The target was [ribosomal protein bS18]-alanine N-acetyltransferase from Marinobacterium.

Target sequence: MTDICSLNTAALSSVQTLDESCFADEPFASAWWHKAVDERGAAAWLCWRGEQLAGYCLFSRVLDEAELLRVATAPAARRQGVGIALLQHAEQALRADGIERLLLEVRQSNRSAQALYQKLGWQTIARRKDYYPHPDGYEDALIYQRTL

Starting minibinder sequence: SDEARDKITTIVADLMGAIEGEGPDEEFRLYVKIEPIERPDADFSVTMRVYRKSDGELVGYKSAFLTEEELELLVDAVRAEPKFDVVVYVLPL

Modelled complex:
Amino acid sequence: MTDICSLNTAALSSVQTLDESCFADEPFASAWWHKAVDERGAAAWLCWRGEQLAGYCLFSRVLDEAELLRVATAPAARRQGVGIALLQHAEQALRADGIERLLLEVRQSNRSAQALYQKLGWQTIARRKDYYPHPDGYEDALIYQRTL
Amino acid sequence: SDEARDKITTIVADLMGAIEGEGPDEEFRLYVKIEPIERPDADFSVTMRVYRKSDGELVGYKSAFLTEEELELLVDAVRAEPKFDVVVYVLPL
């Protein structure tokens, strides 16, 4: 059973553990996750399969916009529609809360994430030169937008 | 510095060029997103997105790596422009 809900205090350790596993080089700090539960400037949704956290997505919010900062899927849950379900749920919730535009930035080389976003109707609007660190120097970011 | 002022003048000119030819009554929202970074010649990664307020369309985009001095000059310059309703924010939260 797939169950999507908002981030809450009871889930903090689970989400931090998954984030550290998926983004070992740059996990969000514990203090940030605590703020995300309580503050309007952030929003996060979790996907549960039974008692196991299958994935999450995390947005920042400013005025009528939200930016997808991170989407993560547990290795055992990949290619099973978790990312799609999370992002579709988040879009519905953010639209209901008055958000009119979503944004994200992604490495040029991250083709699987880009395919997911394109499937969900996101469109590229720009390229940021040399935004992401890379062993050979820097890599461009592609900027995607979705109008709600 | 003269170099910083020249760089910011160019960036602002590019943003103003993106709204060139719009009607005199059109208003624009400019989002300035600031991200602290660790690079030898810049302190921030900055994106600037210009939307037409009447229909929400993106009409301009610029990104740059800026020093603290350059960022201050940029924010001052764009806030002084009457065509822009400016939103400045820092990420991560």

All structures and outcomes here came from computation rather than measurement.

Following the change of arginine 39 to aspartate, the first mutant was predicted to bind far more weakly than the starting design. From its binder loop, Arg39 had hydrogen-bonded to the backbone of the target's Asp130 and rested against Tyr138. Aspartate made a hydrogen bond to Tyr138 but gave up the backbone contact. Probably it was too short, and a negative charge would also be poorly suited to the neighbourhood of Asp130. The starting design remained the incumbent.

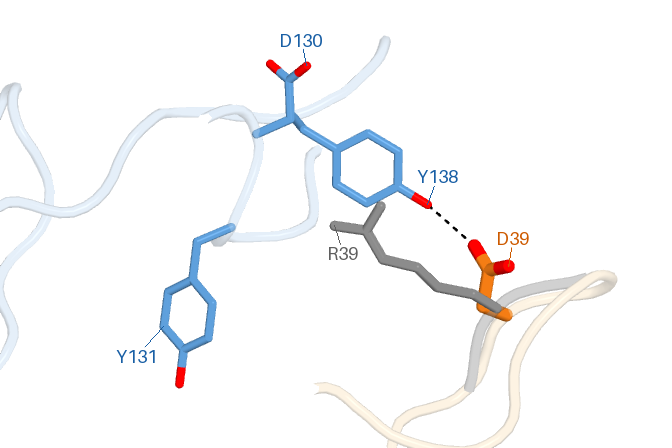
Arginine 39 (gray) to aspartate (orange), with the target's Asp130, Tyr131 and Tyr138 in blue. Here and below, any dashes link polar atoms that lie close in one sampled model; only those that persist from model to model count as bonds in the text.

The next mutant changed arginine 49 to isoleucine, in the binder's second strand, and predicted binding suffered. Arginine had formed a salt bridge with the target's Glu65 and lain against Leu103, whereas isoleucine only grazed both. The salt bridge and packing apparently outweighed any repulsion from the target's nearby Arg101, and arginine stayed.

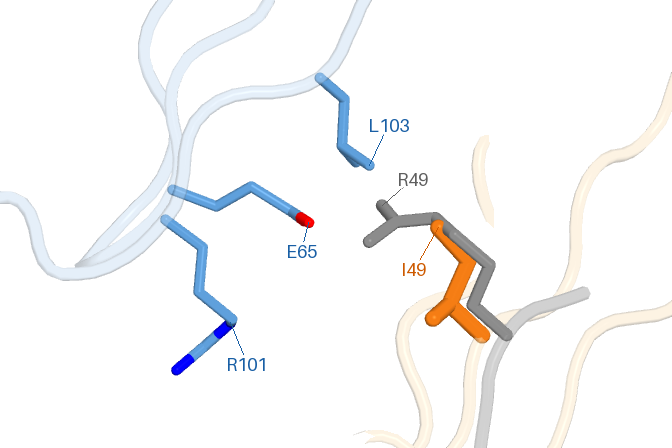
Arginine 49 to isoleucine, with the target's Glu65, Arg101 and Leu103.

In terms of computed binding, proline 92 to aspartate was an improvement over the incumbent. Proline, in the binder's C-terminal tail, had no consistent partner. With aspartate there, the backbone hydrogen-bonded to the target's Trp32, while the flanking Leu91 and Leu93 settled against the target's Trp32 and Leu69, respectively. This suggested a better-seated tail more than a role for the carboxylate. The mutant became the incumbent.

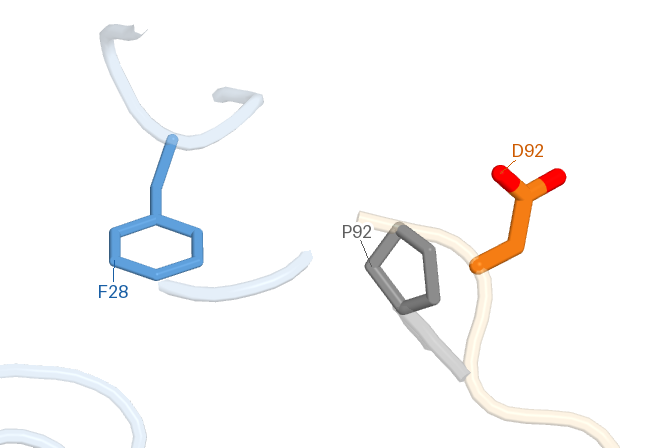
Proline 92 to aspartate, with the target's Phe28.

All told, the mutant combining glutamate 35 to tryptophan with arginine 49 to tyrosine was expected to bind far more weakly. Glu35, in the first strand, had paired with the target's Arg128 and hydrogen-bonded to Tyr131, but tryptophan merely brushed Phe28 and Leu69. Tyr49 still met the target's Leu103 but had no charge to offer Glu65. Losing salt bridges and adding bulky rings could both have hurt, though the blame could not be divided. Neither change was kept.

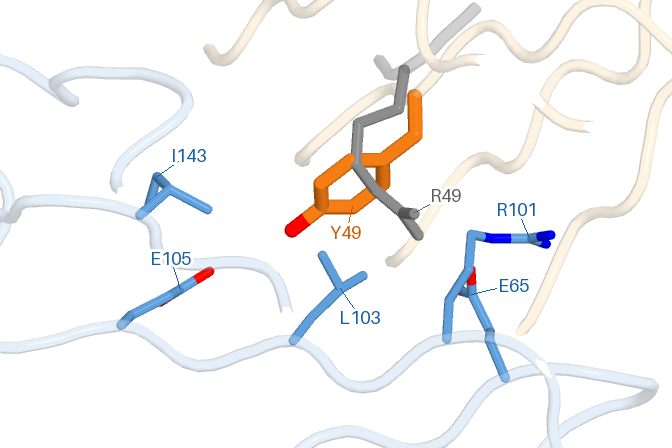
Arginine 49 to tyrosine, with the target's Glu65, Arg101, Leu103, Glu105 and Ile143.

After leucine 91 to phenylalanine, in the fourth strand, the binder was modelled as binding more weakly than the incumbent. Leucine had leaned on the target's Trp32. The ring lay against Glu67 and Leu69 instead, and binder Asp92 lost its backbone hydrogen bond to Trp32. The larger, stiffer side chain may have fitted this patch less well, and leucine was retained.

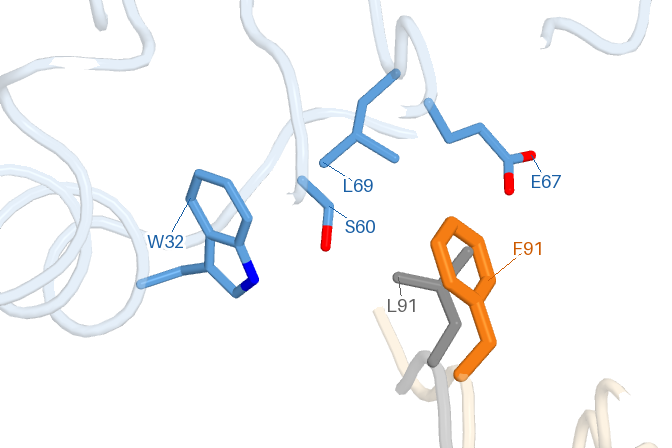
Leucine 91 to phenylalanine, with the target's Trp32, Ser60, Glu67 and Leu69.

Glutamate 35 was then changed to isoleucine, with essentially no net effect on predicted binding. The salt bridge to the target's Arg128 and the hydrogen bond to Tyr131 disappeared, but so did a close approach to the similarly charged Glu105. Meanwhile, binder Ser63 and Phe65 picked up contacts with Arg128 and Tyr131, respectively. These gains and losses plausibly cancelled, and the incumbent stood.

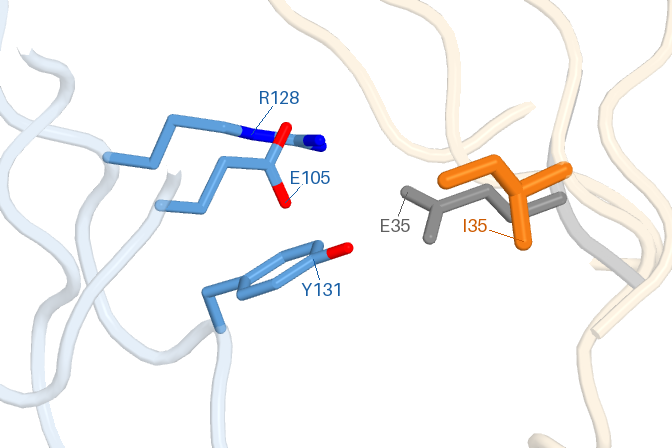
Glutamate 35 to isoleucine, with the target's Glu105, Arg128 and Tyr131.

For predicted binding, tyrosine 31 to glutamine was a large step backward from the incumbent. This first-strand tyrosine had hydrogen-bonded to the target's Asp64 and pressed against Glu65. The mutant could not be placed reliably on the target, so there were no new contacts to interpret. A rigid ring that supplies packing while positioning a hydroxyl may be hard to replace with a flexible amide. Tyrosine stayed.

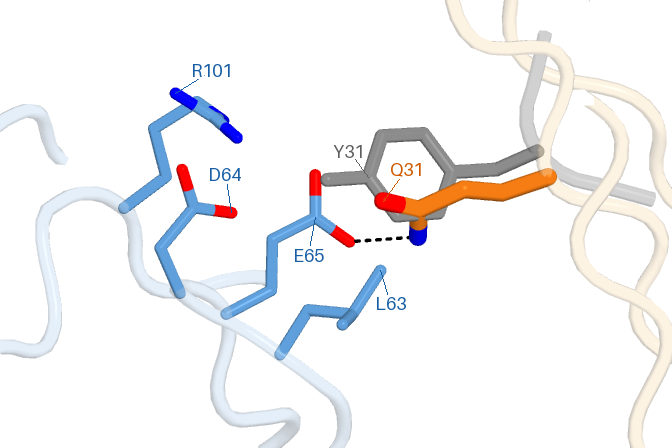
Tyrosine 31 to glutamine, with the target's Leu63, Asp64, Glu65 and Arg101.

Overall, the tyrosine 51 to arginine mutant was predicted to bind more strongly. At this second-strand position, arginine preserved tyrosine's hydrogen bond to the target's Gln145 and its contact with Arg101, and added a salt bridge to Glu65. Binder Arg29 also came to rest on the target's Leu63. The added charge pairing seemed to more than repay the cost of sitting beside Arg101, and the change was carried forward.

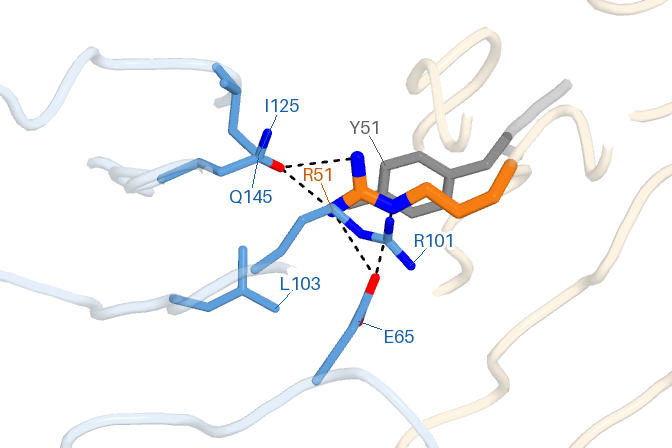
Tyrosine 51 to arginine, with the target's Glu65, Arg101, Leu103, Ile125 and Gln145.

Following leucine 93 to isoleucine, the binder was expected to bind about as strongly as before. The terminal leucine had touched the target's Phe28, Trp32 and Leu69, while isoleucine held only Phe28. The wider contact apparently added little, as can happen at a mobile chain end. The incumbent was unchanged.

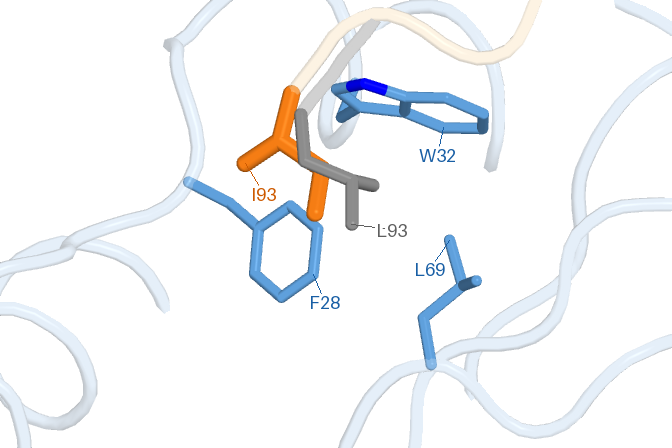
Leucine 93 to isoleucine, with the target's Phe28, Trp32 and Leu69.

The second strand was changed by serine 45 to alanine together with threonine 47 to alanine, and computed binding strengthened. Ser45 had hydrogen-bonded to the target's Arg128, whereas Ala45 sat against Tyr131. Ala47 lay against Arg128, as threonine had. Small nonpolar side chains may have let the sheet sit comfortably against these large target residues, although neither change could be credited alone. Both entered the incumbent.

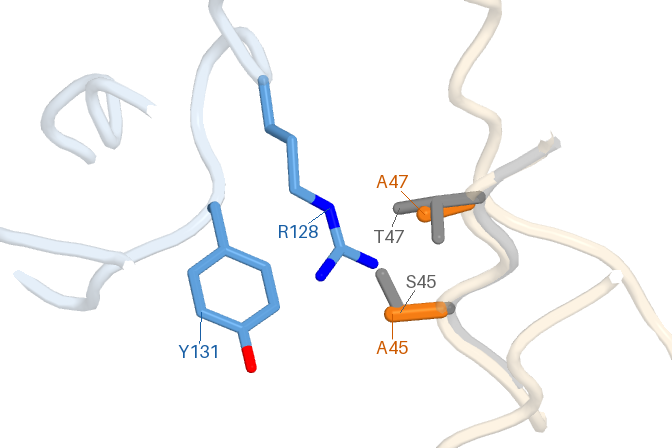
Serine 45 and threonine 47 each to alanine, with the target's Arg128 and Tyr131.

In terms of modelled binding, aspartate 92 to proline was neither a clear gain nor a clear loss. The backbone hydrogen bond to the target's Trp32 went, and proline only skimmed Phe28 and Trp32. The binder's flanking leucines gave up some contacts but found others, Leu91 with the target's Ser60 and Leu93 with Ala42. Aspartate's earlier advantage thus seemed to depend on the rest of the binder, for reasons the contacts did not settle. Asp92 remained.

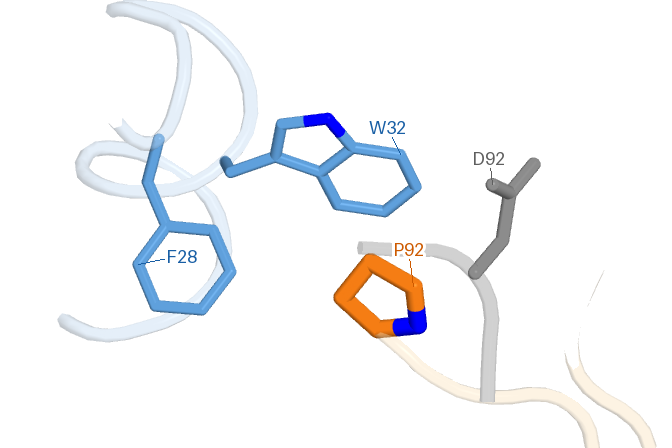
Aspartate 92 to proline, with the target's Phe28 and Trp32.

On balance, the mutant pairing methionine 16 to glutamate with serine 63 to aspartate was predicted to bind much like the incumbent. Position 16, in the binder's first helix, made no lasting target contact with either side chain. Position 63, in the third strand, lay against the target's Arg128 in both cases. Aspartate formed no salt bridge there, which may be why the opposite charge brought nothing. Neither change was adopted.

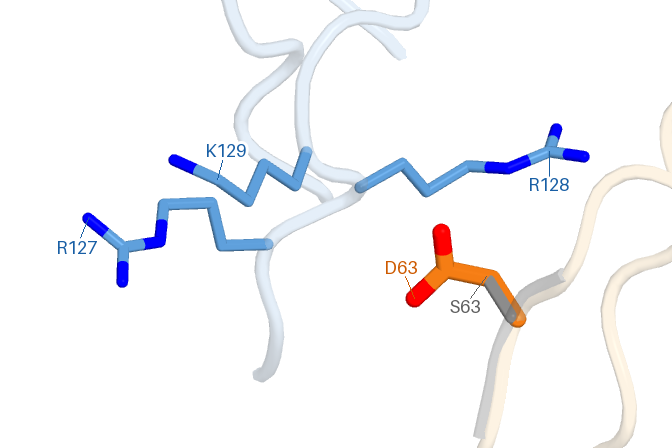
Serine 63 to aspartate, with the target's Arg127, Arg128 and Lys129.

After alanine 45 to serine and valine 46 to asparagine, expected binding was about as strong as before. Serine traded alanine's contact with the target's Tyr131 for the old hydrogen bond to Arg128, and its strand neighbour at 46 scarcely reached Arg128 in either form. This hinted that Ala47 mattered more in the earlier pair, though the accompanying change at 46 left that uncertain. The incumbent held.

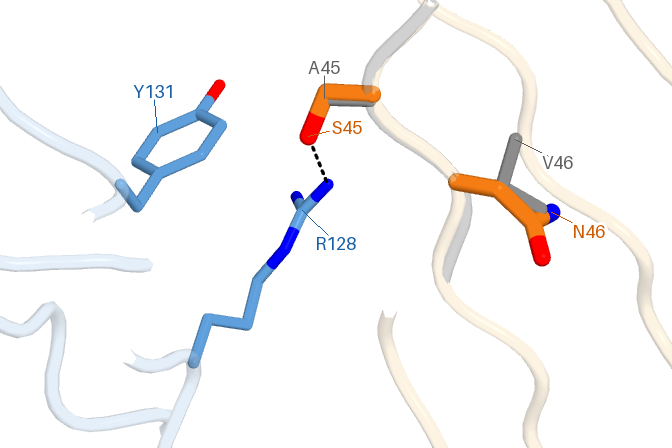
Alanine 45 to serine and valine 46 to asparagine, with the target's Arg128 and Tyr131.

The binder next received glutamate 35 to glycine and leucine 91 to phenylalanine, and predicted binding was impaired. Glycine abandoned the target's Arg128 and Tyr131 and may also have loosened its own strand. Phe91 this time kept leucine's contacts with the target's Trp32 and Leu69, but binder Leu93 lost Leu69. Since phenylalanine had already hurt on its own, glycine was not necessarily responsible. Both changes were dropped.

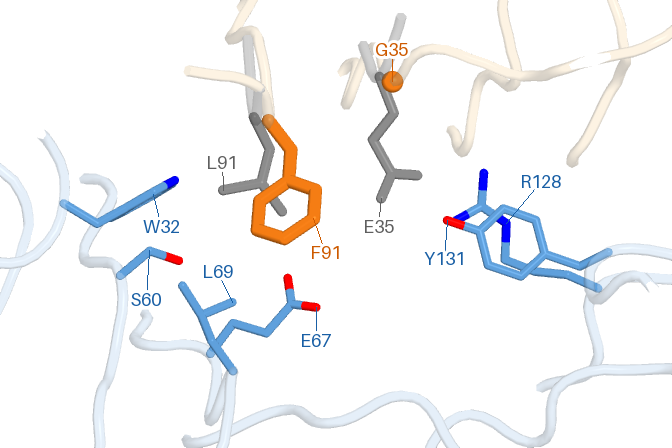
Leucine 91 to phenylalanine and glutamate 35 to glycine, with target residues including Trp32, Leu69, Arg128 and Tyr131.

For computed binding, aspartate 92 to asparagine with leucine 93 to serine came out roughly level with the incumbent. Asn92 maintained the backbone hydrogen bond to the target's Trp32, which needs no side-chain charge. Ser93 surrendered leucine's hydrophobic contacts and only grazed Trp32. The end of the tail again appeared tolerant, and the incumbent was kept.

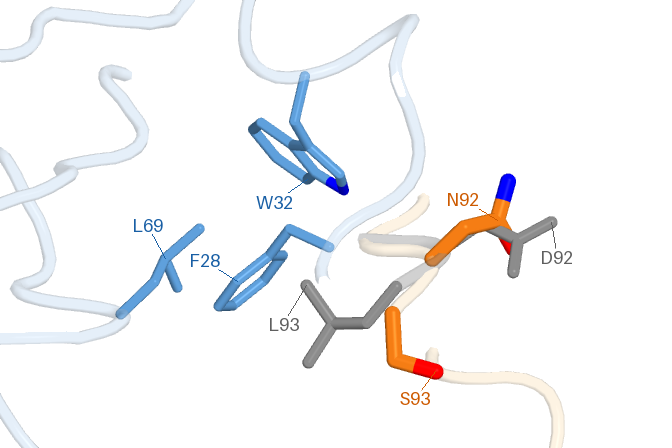
Leucine 93 to serine and aspartate 92 to asparagine, with the target's Phe28, Trp32 and Leu69.

Taken as a whole, the mutant with arginine 39 to lysine and serine 63 to isoleucine was predicted to bind far more weakly. Lysine engaged the target's Tyr138 but lost arginine's hydrogen bonds to the backbone of Asp130 and Tyr131. Ile63 added a backbone hydrogen bond to the target's Arg128 and leaned on Tyr131, while binder Glu35 and Ala45 lost their packing against that ring. Both replacements of Arg39 had now forfeited its backbone contact, suggesting that the guanidinium group mattered beyond its charge, though crowding by Ile63 could have contributed. Neither change was retained.

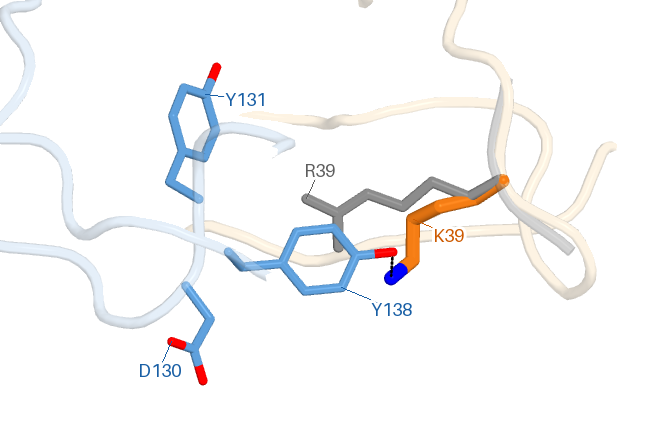
Arginine 39 to lysine, with the target's Asp130, Tyr131 and Tyr138.

Following leucine 93 to alanine, modelled binding stayed about the same. Alanine still touched the target's Phe28 but no longer reached Trp32 or Leu69. As with isoleucine and serine, leucine's extra packing seemed dispensable. The incumbent stayed in place.

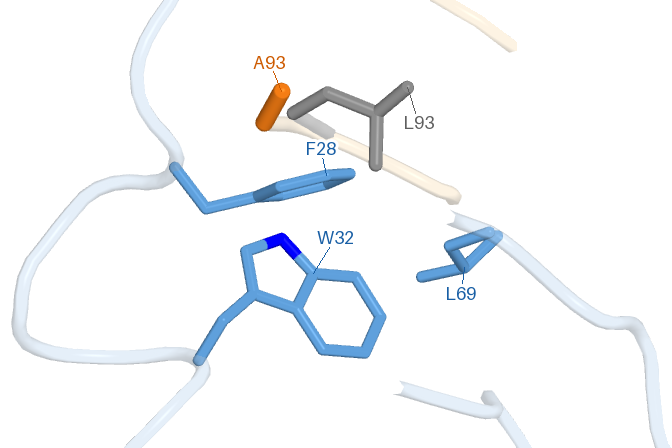
Leucine 93 to alanine, with the target's Phe28, Trp32 and Leu69.

The best design overall carried serine 45 to alanine, threonine 47 to alanine, tyrosine 51 to arginine and proline 92 to aspartate. It was predicted to bind far more strongly than the start, with a confidently modelled interface.

Final sequence: SDEARDKITTIVADLMGAIEGEGPDEEFRLYVKIEPIERPDADFAVAMRVRRKSDGELVGYKSAFLTEEELELLVDAVRAEPKFDVVVYVLDL

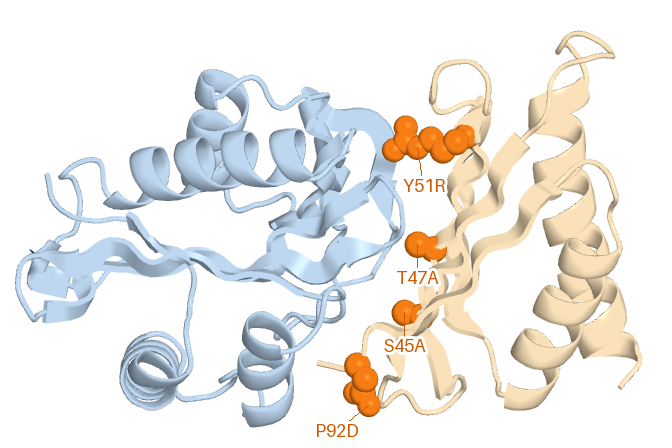
The final complex, with the target in pale blue, the binder in pale orange and side chains that differ from the start as orange spheres.

Against this target, the predictions favored a binder sheet that met the acidic strand residues with long, basic side chains: Arg49 and Arg51 for the target's Glu65, and Lys33, which was never varied, for Glu67 and Glu105. They also favored tyrosine at binder position 31, beside the target's Asp64 and Glu65, and arginine at 39, reaching the backbone of Asp130 and Tyr131. Small residues at 45 and 47 suited the surface formed by the target's Arg128 and Tyr131. Leucine at 91 suited its Trp32 and Leu69 patch, with a backbone hydrogen bond from position 92 appearing helpful but not essential.

The predictions argued against shortening or neutralizing the arginines at 39 and 49, trading Tyr31 for glutamine, or enlarging Leu91 to phenylalanine. Lysine at 39, isoleucine at 63, and tryptophan or glycine at 35 were suspect too, though each was seen only alongside another change. There was more freedom at position 35 with isoleucine, despite the lost salt bridge, and at position 93, which tolerated every replacement tried.